Side-chain replacements in an antibody Fv against a staphylococcal ArsR/SmtB regulator

The starting design was an antibody Fv modelled against a Staphylococcus transcription factor of the ArsR/SmtB metalloregulator family, with loops from both its heavy chain (HC) and light chain (LC) resting on the target. Every structure and every effect on binding described here came from computation, not experiment. Residues are numbered sequentially along each chain.

Target sequence: MYYMYEDFADNILLIGHKTRLTMLIELSSGISLPAGELAKLAGVKPQTASEHLSKLVEANLISVNTWGRHRYYKIDNDKVVDAINALSVISPPMSSKSLKETTKKEKLSY

Starting design: VH: QVQLQESGPGLVKPSQTLSLTCSFSGFLDGKIAIYDGWIRQPSGKGLEWLAHITYLGSTHYNPSLKSRLTISKDTSKNQVSLKITSVTAADTAVYFCARTTRSPEFRQSWGQGTLVTVSS VL: DIQMTQSTSSLSASVGDRVTITCRASQSIDGDLNWYQQKPGKAVKLLIYWADSLASGVPSRFSGSGSGTDYTLTISSLQQEDFATYFCQQYFIYPLTFGQGTKLEIK

The two are predicted to dock like this:
């Protein structure tokens, strides 16, 4: 029991950080993004973004490809994207738009 | 089956703002779109990607039109909209919306397109 | 930006022919490539995604292959309804870009 949570808990801690979660959300499209764009989208300095991206790569949550002098990151595992989408559903915004988005057909799928 | 329908003005005068709306219907099993986007095709020419908006609201734009484009969504109406400011004759094209999903059955669906002509 | 090049703009073929349409990216796109079919007056149809995955409802005579920078769409036995324009598109990085198209015409 106490050891069955270890990898799951590590992944939860990685995903639960505000900067890393923001980057994962932006990568959920499956499109590759360079580190500089991810830094801008997460509102952090490039060095900070690079440190977070390295942690996500090491945990196999994202992959990196180098082209020219830029590193491009993507989520190429659909299960990671499914997890991000599921997390977004369990913490719905308080806005009426988000409540209406959960249509009866969409609710049945979740 | 997912159905997409573009709605637009048909004719727009130069320097005005072009507004387009994509309405979605027939969404099966409630699967969430990965992103929705806009593509255009001038008469007899190739396809040009304009913009897309992700499920969680992130926007991405073709840099060749960057400051002129705005994509937004209204989840309550199941609609995605595109605005193009300061239009010229070069913006005359058929405009398509498209939805990309995780569903193998509905991986990507396009609307039929709507012609927009920019003319005095 | 990644340029997508379809070196053949028009291709003539007969029903029953095997047809190959090529697409080259200006840099490696890691298999993030779609193939589309466009007919006048119809919605654009996704044929192939991830370079080689057949979209639902697409006949098995269509197939995709390739890696890195070089990709192909193959129609193993051309049918009357296959005369159309075919586009490749990369989705590896922004901006998303299309090839110029290859029009497949009746010989």
């Amino acid at each position: 029991m106490y050891y069955m949570y270890e990898d799951f808990a590590d992944n939860i801690l990685l995903i639960g950080h505000k900067t890393r979660l923001t980057m994962l959300i932006e990568l959920s499209s499956g499109i590759s993004l360079p580190a500089g764009e991810l830094a801008k989208l997460a509102g952090v300095k490039p060095q900070t973004a690079s440190e977070h991206l390295s942690k996500l790569v090491e945990a196999n949550l994202i992959s990196v490809n180098t082209w020219g002098r830029h590193r491009y990151y993507k989520i190429d595992n659909d299960k990671v994207v499914d997890a991000i989408n599921a997390l977004s559903v369990i913490s719905p915004p308080m806005s009426s738009k988000s409540l209406k988005e959960t249509t009866k057909k969409e609710k049945l799928s979740y | 089956q997912v159905q997409l329908q573009e709605s637009g003005p048909g004719l727009v005068k130069p320097s005005q703002t072009l507004s387009l709306t994509c309405s979605f219907s027939g969404f099966l099993d409630g699967k969430i779109a990965i992103y929705d986007g806009w593509i255009r095709q001038p008469s007899g020419k190739g396809l040009e990607w304009l913009a897309h908006i992700t499920y969680l609201g992130s926007t991405h734009y073709n840099p060749s039109l960057k400051s002129r484009l705005t994509i937004s969504k209204d989840t309550s109406k199941n609609q995605v909209s595109l605005k193009i400011t300061s239009v010229t004759a070069a913006d005359t094209a058929v405009y398509f919306c498209a939805r990309t999903t995780r569903s193998p059955e509905f991986r990507q669906s396009w609307g039929q397109g709507t012609l927009v002509t920019v003319s005095s | 930006d990644i340029q997508m090049t379809q070196s053949t703009s028009s291709l003539s073929a007969s029903v029953g022919d095997r047809v190959t349409i090529t697409c080259r990216a200006s840099q490696s796109i890691d298999g993030d490539l779609n193939w589309y079919q466009q007919k006048p007056g119809k919605a654009v149809k996704l044929l192939i995604y991830w370079a080689d995955s057949l979209a639902s409802g697409v006949p098995s005579r269509f197939s995709g292959s390739g890696s890195g920078t070089d990709y192909t769409l193959t129609i193993s036995s051309l049918q009357q309804e296959d005369f159309a324009t075919y586009f490749c598109q990369q989705y590896f990085i922004y901006p998303l870009t299309f090839g110029q198209g290859t029009k497949l015409e009746i010989k």

Target Ile31 lay among HC Tyr35 and LC Tyr91, Tyr94 and Leu96, while the backbone of LC Phe92 hydrogen-bonded to neighbouring target Ser32. HC Ile34 and Tyr35 met target Ser29, HC Leu56 covered target Ile25, and HC Ser58 hydrogen-bonded to target Glu26. Salt bridges joined HC Arg102 to target Asp78, and LC Asp30 and Asp32 to target Lys74. LC Gln27, Trp50 and Ile93 lay against target Trp67, Asp78 and Tyr72, respectively. Each variant was made from, and compared with, the best design so far, called the working design.

1. Our model estimated that LC Y94V diminished binding. In CDR-L3, Tyr94 had rested against target Ile31 and Leu33, whereas the valine variant could not be placed reliably on the target. A short, branched side chain probably could not cover this hydrophobic pair as the ring had. Tyrosine was retained.

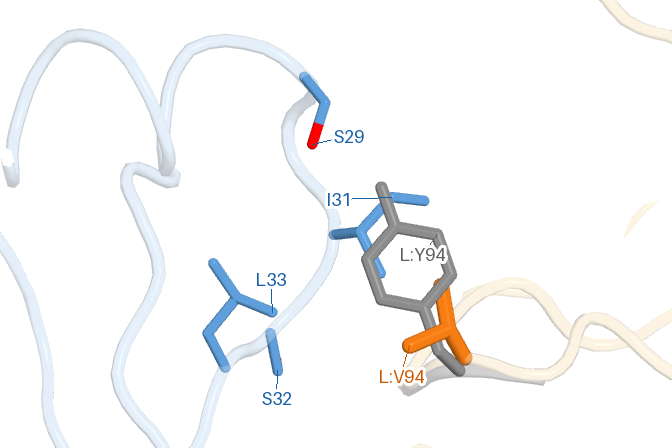
LC Y94V laid onto the earlier pose near target Ile31 and Leu33, with the old side chain gray, the new one orange and target residues blue. Dashes in these pictures mark polar contacts in a single prediction; the text counts only contacts that most of the models share.

2. The predicted grip of the HC F27Q variant on the target tightened. Neither residue made a lasting target contact from this CDR-H1 position, so direct contacts did not explain the gain. The pose shifted, suggesting that the exchange of an aromatic ring for a polar amide acted through the seating of the loop. F27Q was carried forward.

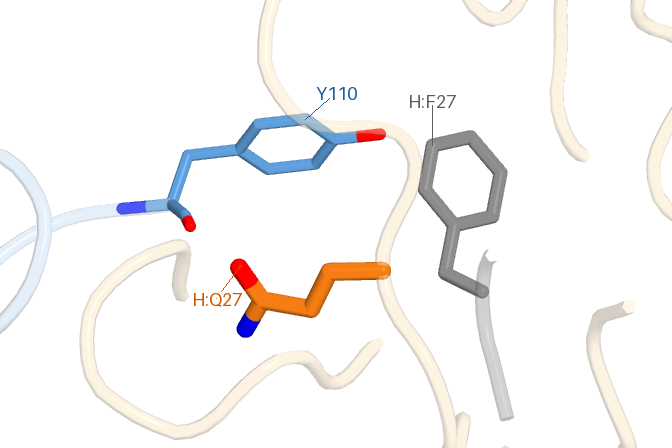
HC F27Q near target Tyr110, with the old binder laid onto the new pose.

3. When HC L28S was introduced into the working design, modelled binding improved. This CDR-H1 position also lacked a stable target contact before and after. Elsewhere, however, the backbone of HC Ile32 gained a hydrogen bond to target Asn85, and HC Arg102 gained one to the backbone of target Ile75. The small polar serine may have let the loops settle more favorably, and it was kept.

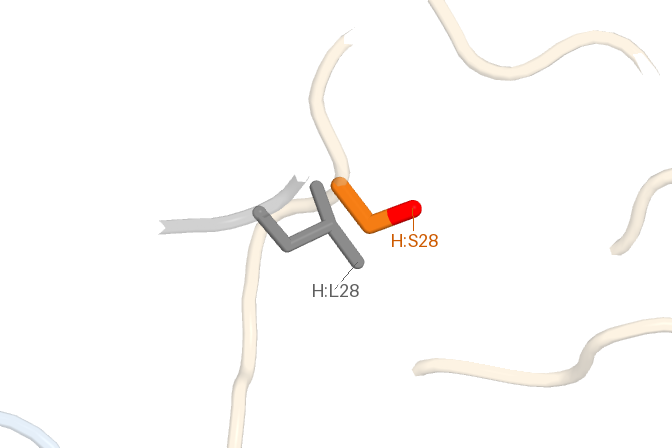
HC L28S, with the old binder laid onto the new pose and no target residue near enough to draw.

4. Had HC Y55W gone ahead, the working design would have remained the better predicted binder. Tyr55 in CDR-H2 only grazed target Ile25, while tryptophan pressed against both Ile25 and Ser88. Meanwhile HC Ile32 lost its contact with target Ile25 and its backbone hydrogen bond to target Asn85. The larger ring seemed to gain its place at a neighbour's expense, and it was not adopted.

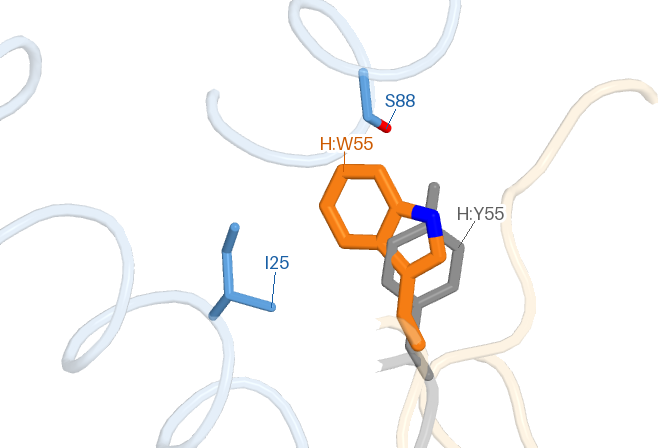
HC Y55W beside target Ile25 and Ser88.

5. HC R102F could be thought of as a large downgrade to predicted binding. From CDR-H3, arginine had formed a salt bridge with target Asp78, hydrogen-bonded to the target backbone at Ser28 and Ile75, and leaned on target Val81. Phenylalanine, whose ring has neither charge nor hydrogen-bond donors, kept only the Val81 contact. The pose shifted, parting HC Ile32 from target Ile25 and Ile84, and HC Arg107 from target Asp78. New packing by HC Ile34 and Tyr55 evidently fell short of compensating, and arginine stayed.

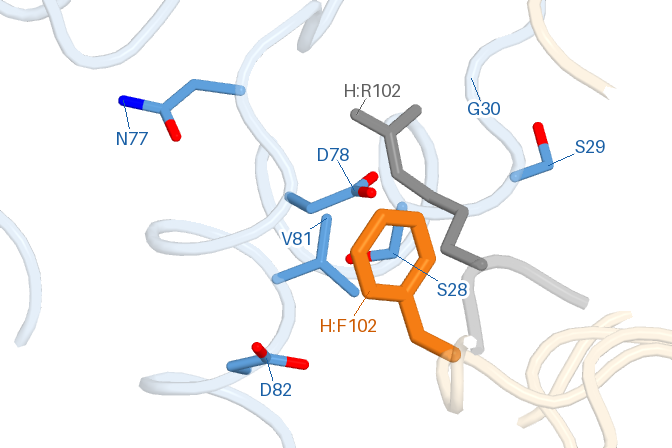
HC R102F among target Ser28, Asp78, Val81 and Asp82.

6. By our model's estimate, LC L96V diminished binding. Leucine in CDR-L3 had fitted against target Ile31, which valine, one carbon shorter, scarcely reached. Looser packing there was the likely cost, despite a new contact between HC Lys31 and target Asn85. The replacement was set aside.

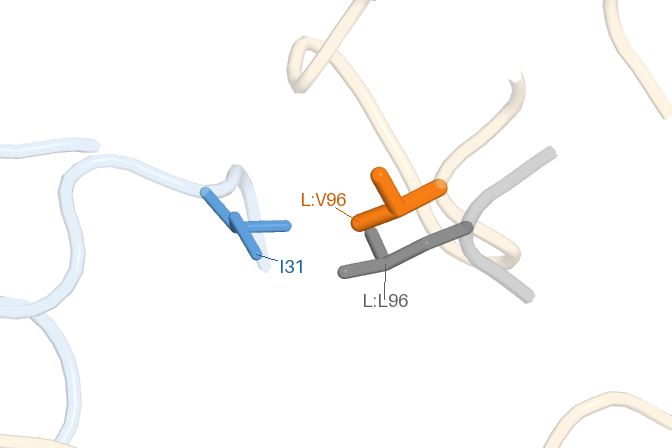
LC L96V beside target Ile31.

7. The computed grip of the HC L56K variant loosened sharply. Leu56 in CDR-H2 had lain across target Ile25 and Glu26. Lysine might in principle have paired with the glutamate, but no dependable pose emerged. The site appeared to need a nonpolar cover for Ile25 more than an opposing charge, and leucine remained.

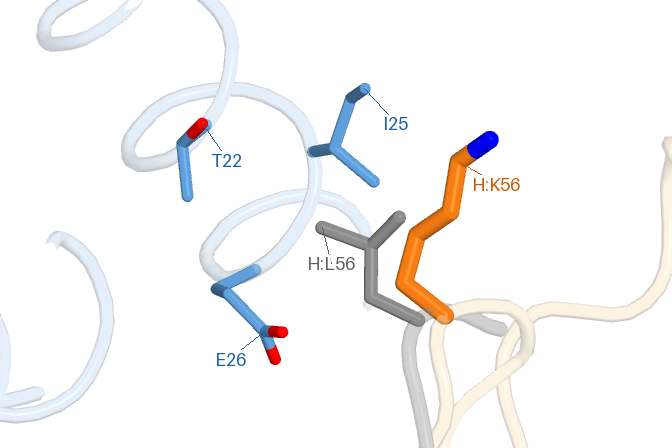
HC L56K laid onto the earlier pose near target Thr22, Ile25 and Glu26.

8. When HC K31N and I32V were introduced together into CDR-H1, predicted binding improved greatly. Lys31 had made a backbone hydrogen bond to target Asn85, which Asn31 merely brushed. Val32 preserved the interactions of isoleucine, lying against target Ile25, Ile84 and Asn85 with its backbone bonded to Asn85. These contacts did not account for so large a gain, and neither replacement could be credited alone. Both entered the working design.

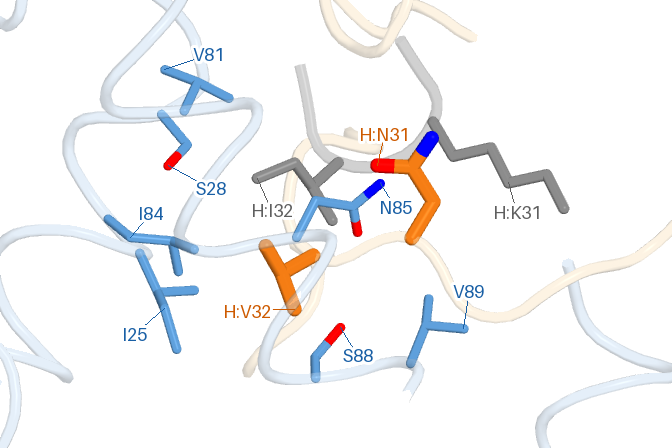
HC K31N and I32V near target Ile25, Ile84, Asn85 and Ser88.

9. If HC R102F and P104A had gone ahead in CDR-H3, the working design would have been by far the better binder in the model. Phe102 met target Ser28, Val81 and Asn85 but lacked the salt bridge to Asp78 and the hydrogen bond to Ile75. Ala104 gave up proline's faint contact with target Asp82. The pose moved, and HC Val32 lost its hold on target Ile25 and Ile84 and its bond to Asn85. The resemblance to variant 5 pointed to the missing arginine, although the share of P104A was unresolved. Neither was kept.

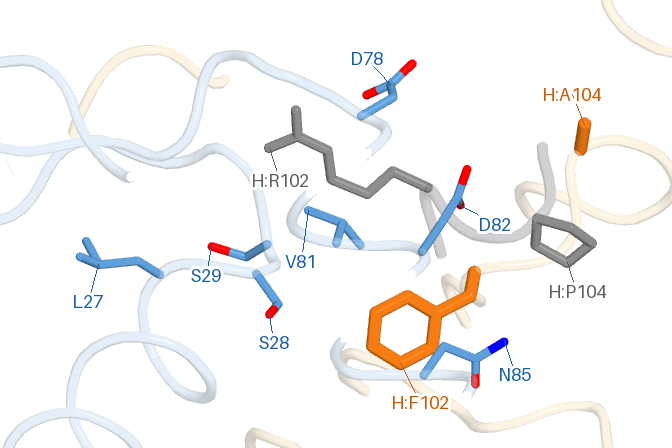
HC R102F and P104A near target Ser28, Asp78, Val81, Asp82 and Asn85.

10. HC G30S could be regarded as a neutral replacement for predicted binding. Glycine in CDR-H1 had skimmed target Asn85, and serine added only equally faint contacts with target Ser88 and Val89. There was apparently room for a small side chain but little for it to do. The working design kept glycine.

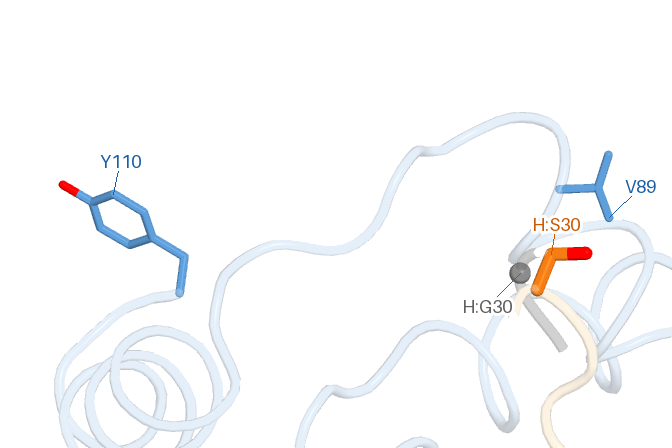
HC G30S near target Val89 and Tyr110.

11. Our model estimated that HC R99K weakened binding. Neither residue, at the base of CDR-H3, touched the target consistently, so the contacts offered no explanation. Since the charge was conserved, arginine's shape or hydrogen bonding may have helped to support the loop. Arg99 was retained.

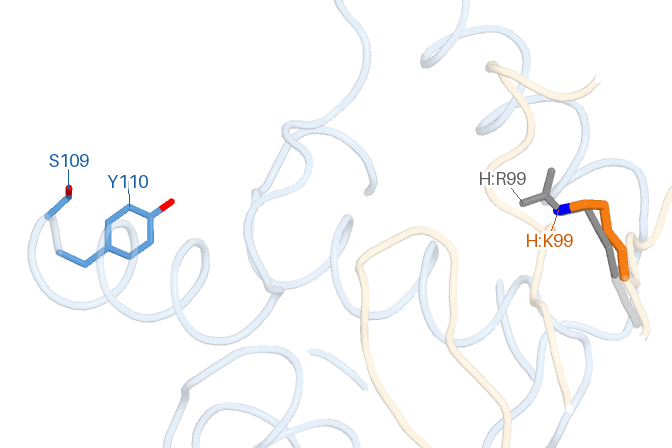
HC R99K with target Ser109 and Tyr110.

12. The modelled grip of the variant combining HC V32W and LC Y94I loosened greatly. HC Val32 had nestled against target Ile25, Ile84 and Asn85, and LC Tyr94 against target Ile31 and Leu33, but the variant's placement was too uncertain to assign contacts. Tryptophan may have crowded the first site, and isoleucine may have underfilled the second. Their effects could not be separated, and both were dropped.

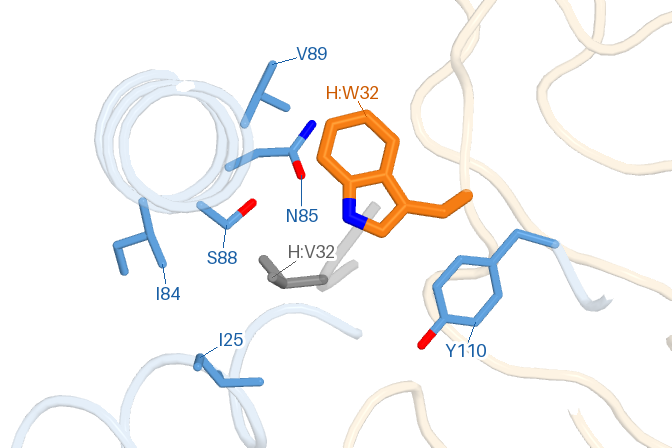
HC V32W laid onto the earlier pose near target Ile25, Ile84 and Asn85.

13. When LC Y91W was introduced, predicted binding was left essentially unchanged. Tyrosine in CDR-L3 had lightly touched target Gly30 and Ile31, whereas tryptophan packed against Ile31 and hydrogen-bonded to the backbone of target Ser29. HC Tyr35, in turn, left target Ile31 and bonded to the backbone of target Glu26. The aromatic residues seemed to trade duties without net benefit, and Tyr91 stayed.

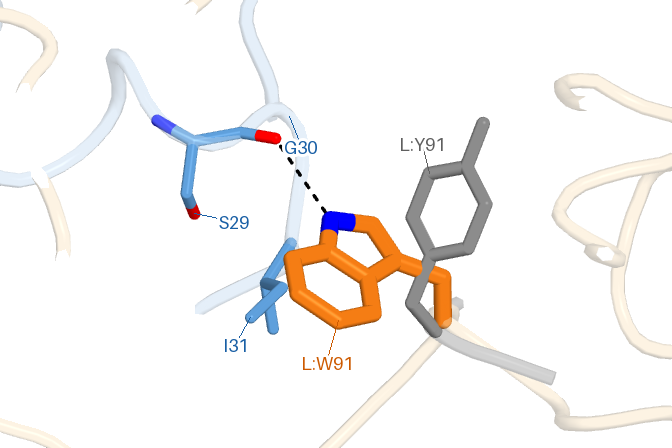
LC Y91W beside target Ser29, Gly30 and Ile31.

14. Had HC N31L gone ahead, the working design would have been the stronger predicted binder. Where asparagine in CDR-H1 had only brushed target Asn85, leucine made a backbone hydrogen bond to it and rested on target Val89. HC Tyr35 lost its contact with target Ile31, but that loss had been tolerated in variant 13, so the contacts gave no clear explanation. The loop may have favored a polar residue here, and asparagine was kept.

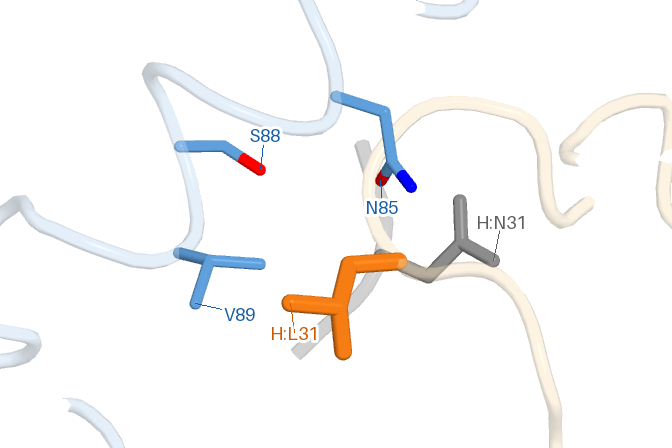
HC N31L near target Asn85, Ser88 and Val89.

15. HC N31I amounted to a severe downgrade in computed binding. Isoleucine did not sustain even asparagine's slight contact with target Asn85. The pose shifted, and adjacent HC Val32 lost its packing against target Ile25 and Ile84 along with its backbone bond to Asn85. Isoleucine branches closer to the backbone than leucine and may therefore have distorted the loop more. Asparagine again remained.

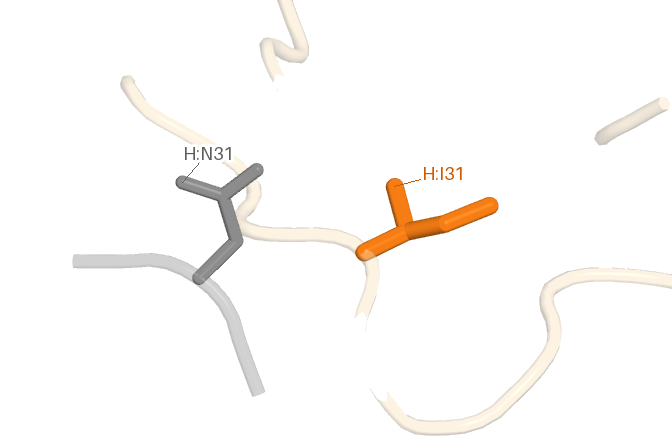
HC N31I, with the old binder laid onto the new pose and no target residue within drawing distance.

16. Our model estimated that LC F92N did not appreciably change binding. Both residues hydrogen-bonded to target Ser32 through the CDR-L3 backbone. That reliance on main-chain atoms probably explained why a small amide could stand in for an aromatic ring. The working design kept phenylalanine.

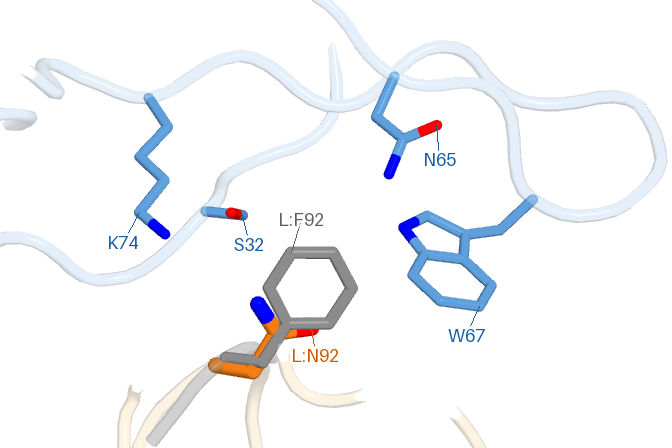
LC F92N near target Ser32, Asn65, Trp67 and Lys74.

17. The predicted grip of the LC Y94N variant loosened greatly. Tyrosine had covered target Ile31 and Leu33, but asparagine only grazed Ile31, and HC Arg102 lost its hydrogen bond to the backbone of target Ile75. As with valine, the result suggested a need for the broad surface of the ring. Tyr94 was retained.

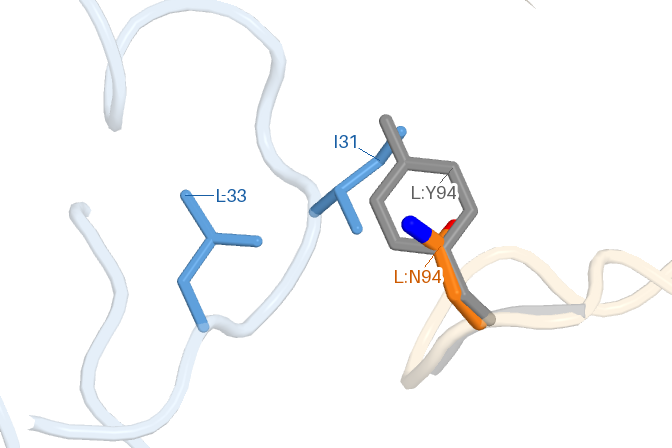
LC Y94N beside target Ile31 and Leu33.

The best design overall was variant 8, which carried HC F27Q, L28S, K31N and I32V, all in CDR-H1, with an unchanged LC. It was predicted to bind far better than the starting design, and its interface was modelled with confidence.

Final design: VH: QVQLQESGPGLVKPSQTLSLTCSFSGQSDGNVAIYDGWIRQPSGKGLEWLAHITYLGSTHYNPSLKSRLTISKDTSKNQVSLKITSVTAADTAVYFCARTTRSPEFRQSWGQGTLVTVSS VL: DIQMTQSTSSLSASVGDRVTITCRASQSIDGDLNWYQQKPGKAVKLLIYWADSLASGVPSRFSGSGSGTDYTLTISSLQQEDFATYFCQQYFIYPLTFGQGTKLEIK

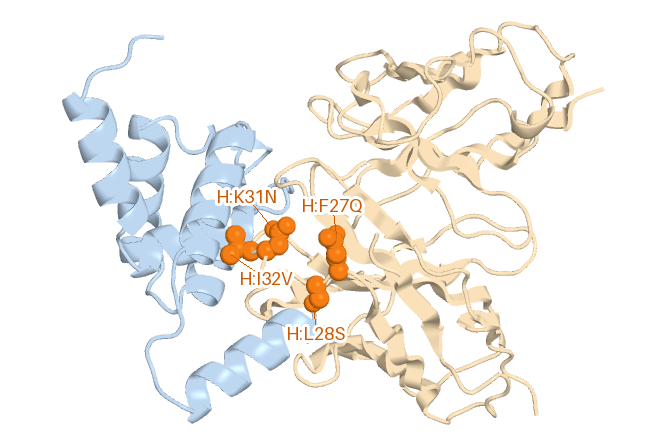
The final complex, with the target pale blue, the binder pale orange and the side chains that differ from the start as orange spheres.

Against this target, the predictions favored closely fitted hydrophobic contacts beside a charged anchor. Target Ile31 and Leu33 were best served by the aromatic ring of LC Tyr94, with LC Leu96 also reaching Ile31. The surface around target Ile25 and Ile84 suited aliphatic HC Leu56 and compact HC Val32, whose backbone bonded to target Asn85. HC Arg102 supplied the charge for target Asp78 and a hydrogen bond to the target backbone. The final model also paired LC Asp30 and Asp32 with target Lys74, and HC Thr54 and Ser58 with target Glu26, although these positions were never varied.

Around those contacts, the predictions favored polar residues at HC positions 27, 28 and 31 and arginine at HC 99, and they tolerated the replacements tried at HC 30, LC 91 and LC 92. They argued against shrinking LC Tyr94 or Leu96, putting lysine at HC 56, exchanging HC Arg102 for an uncharged ring, or placing bulky or hydrophobic side chains where they could unseat HC Val32.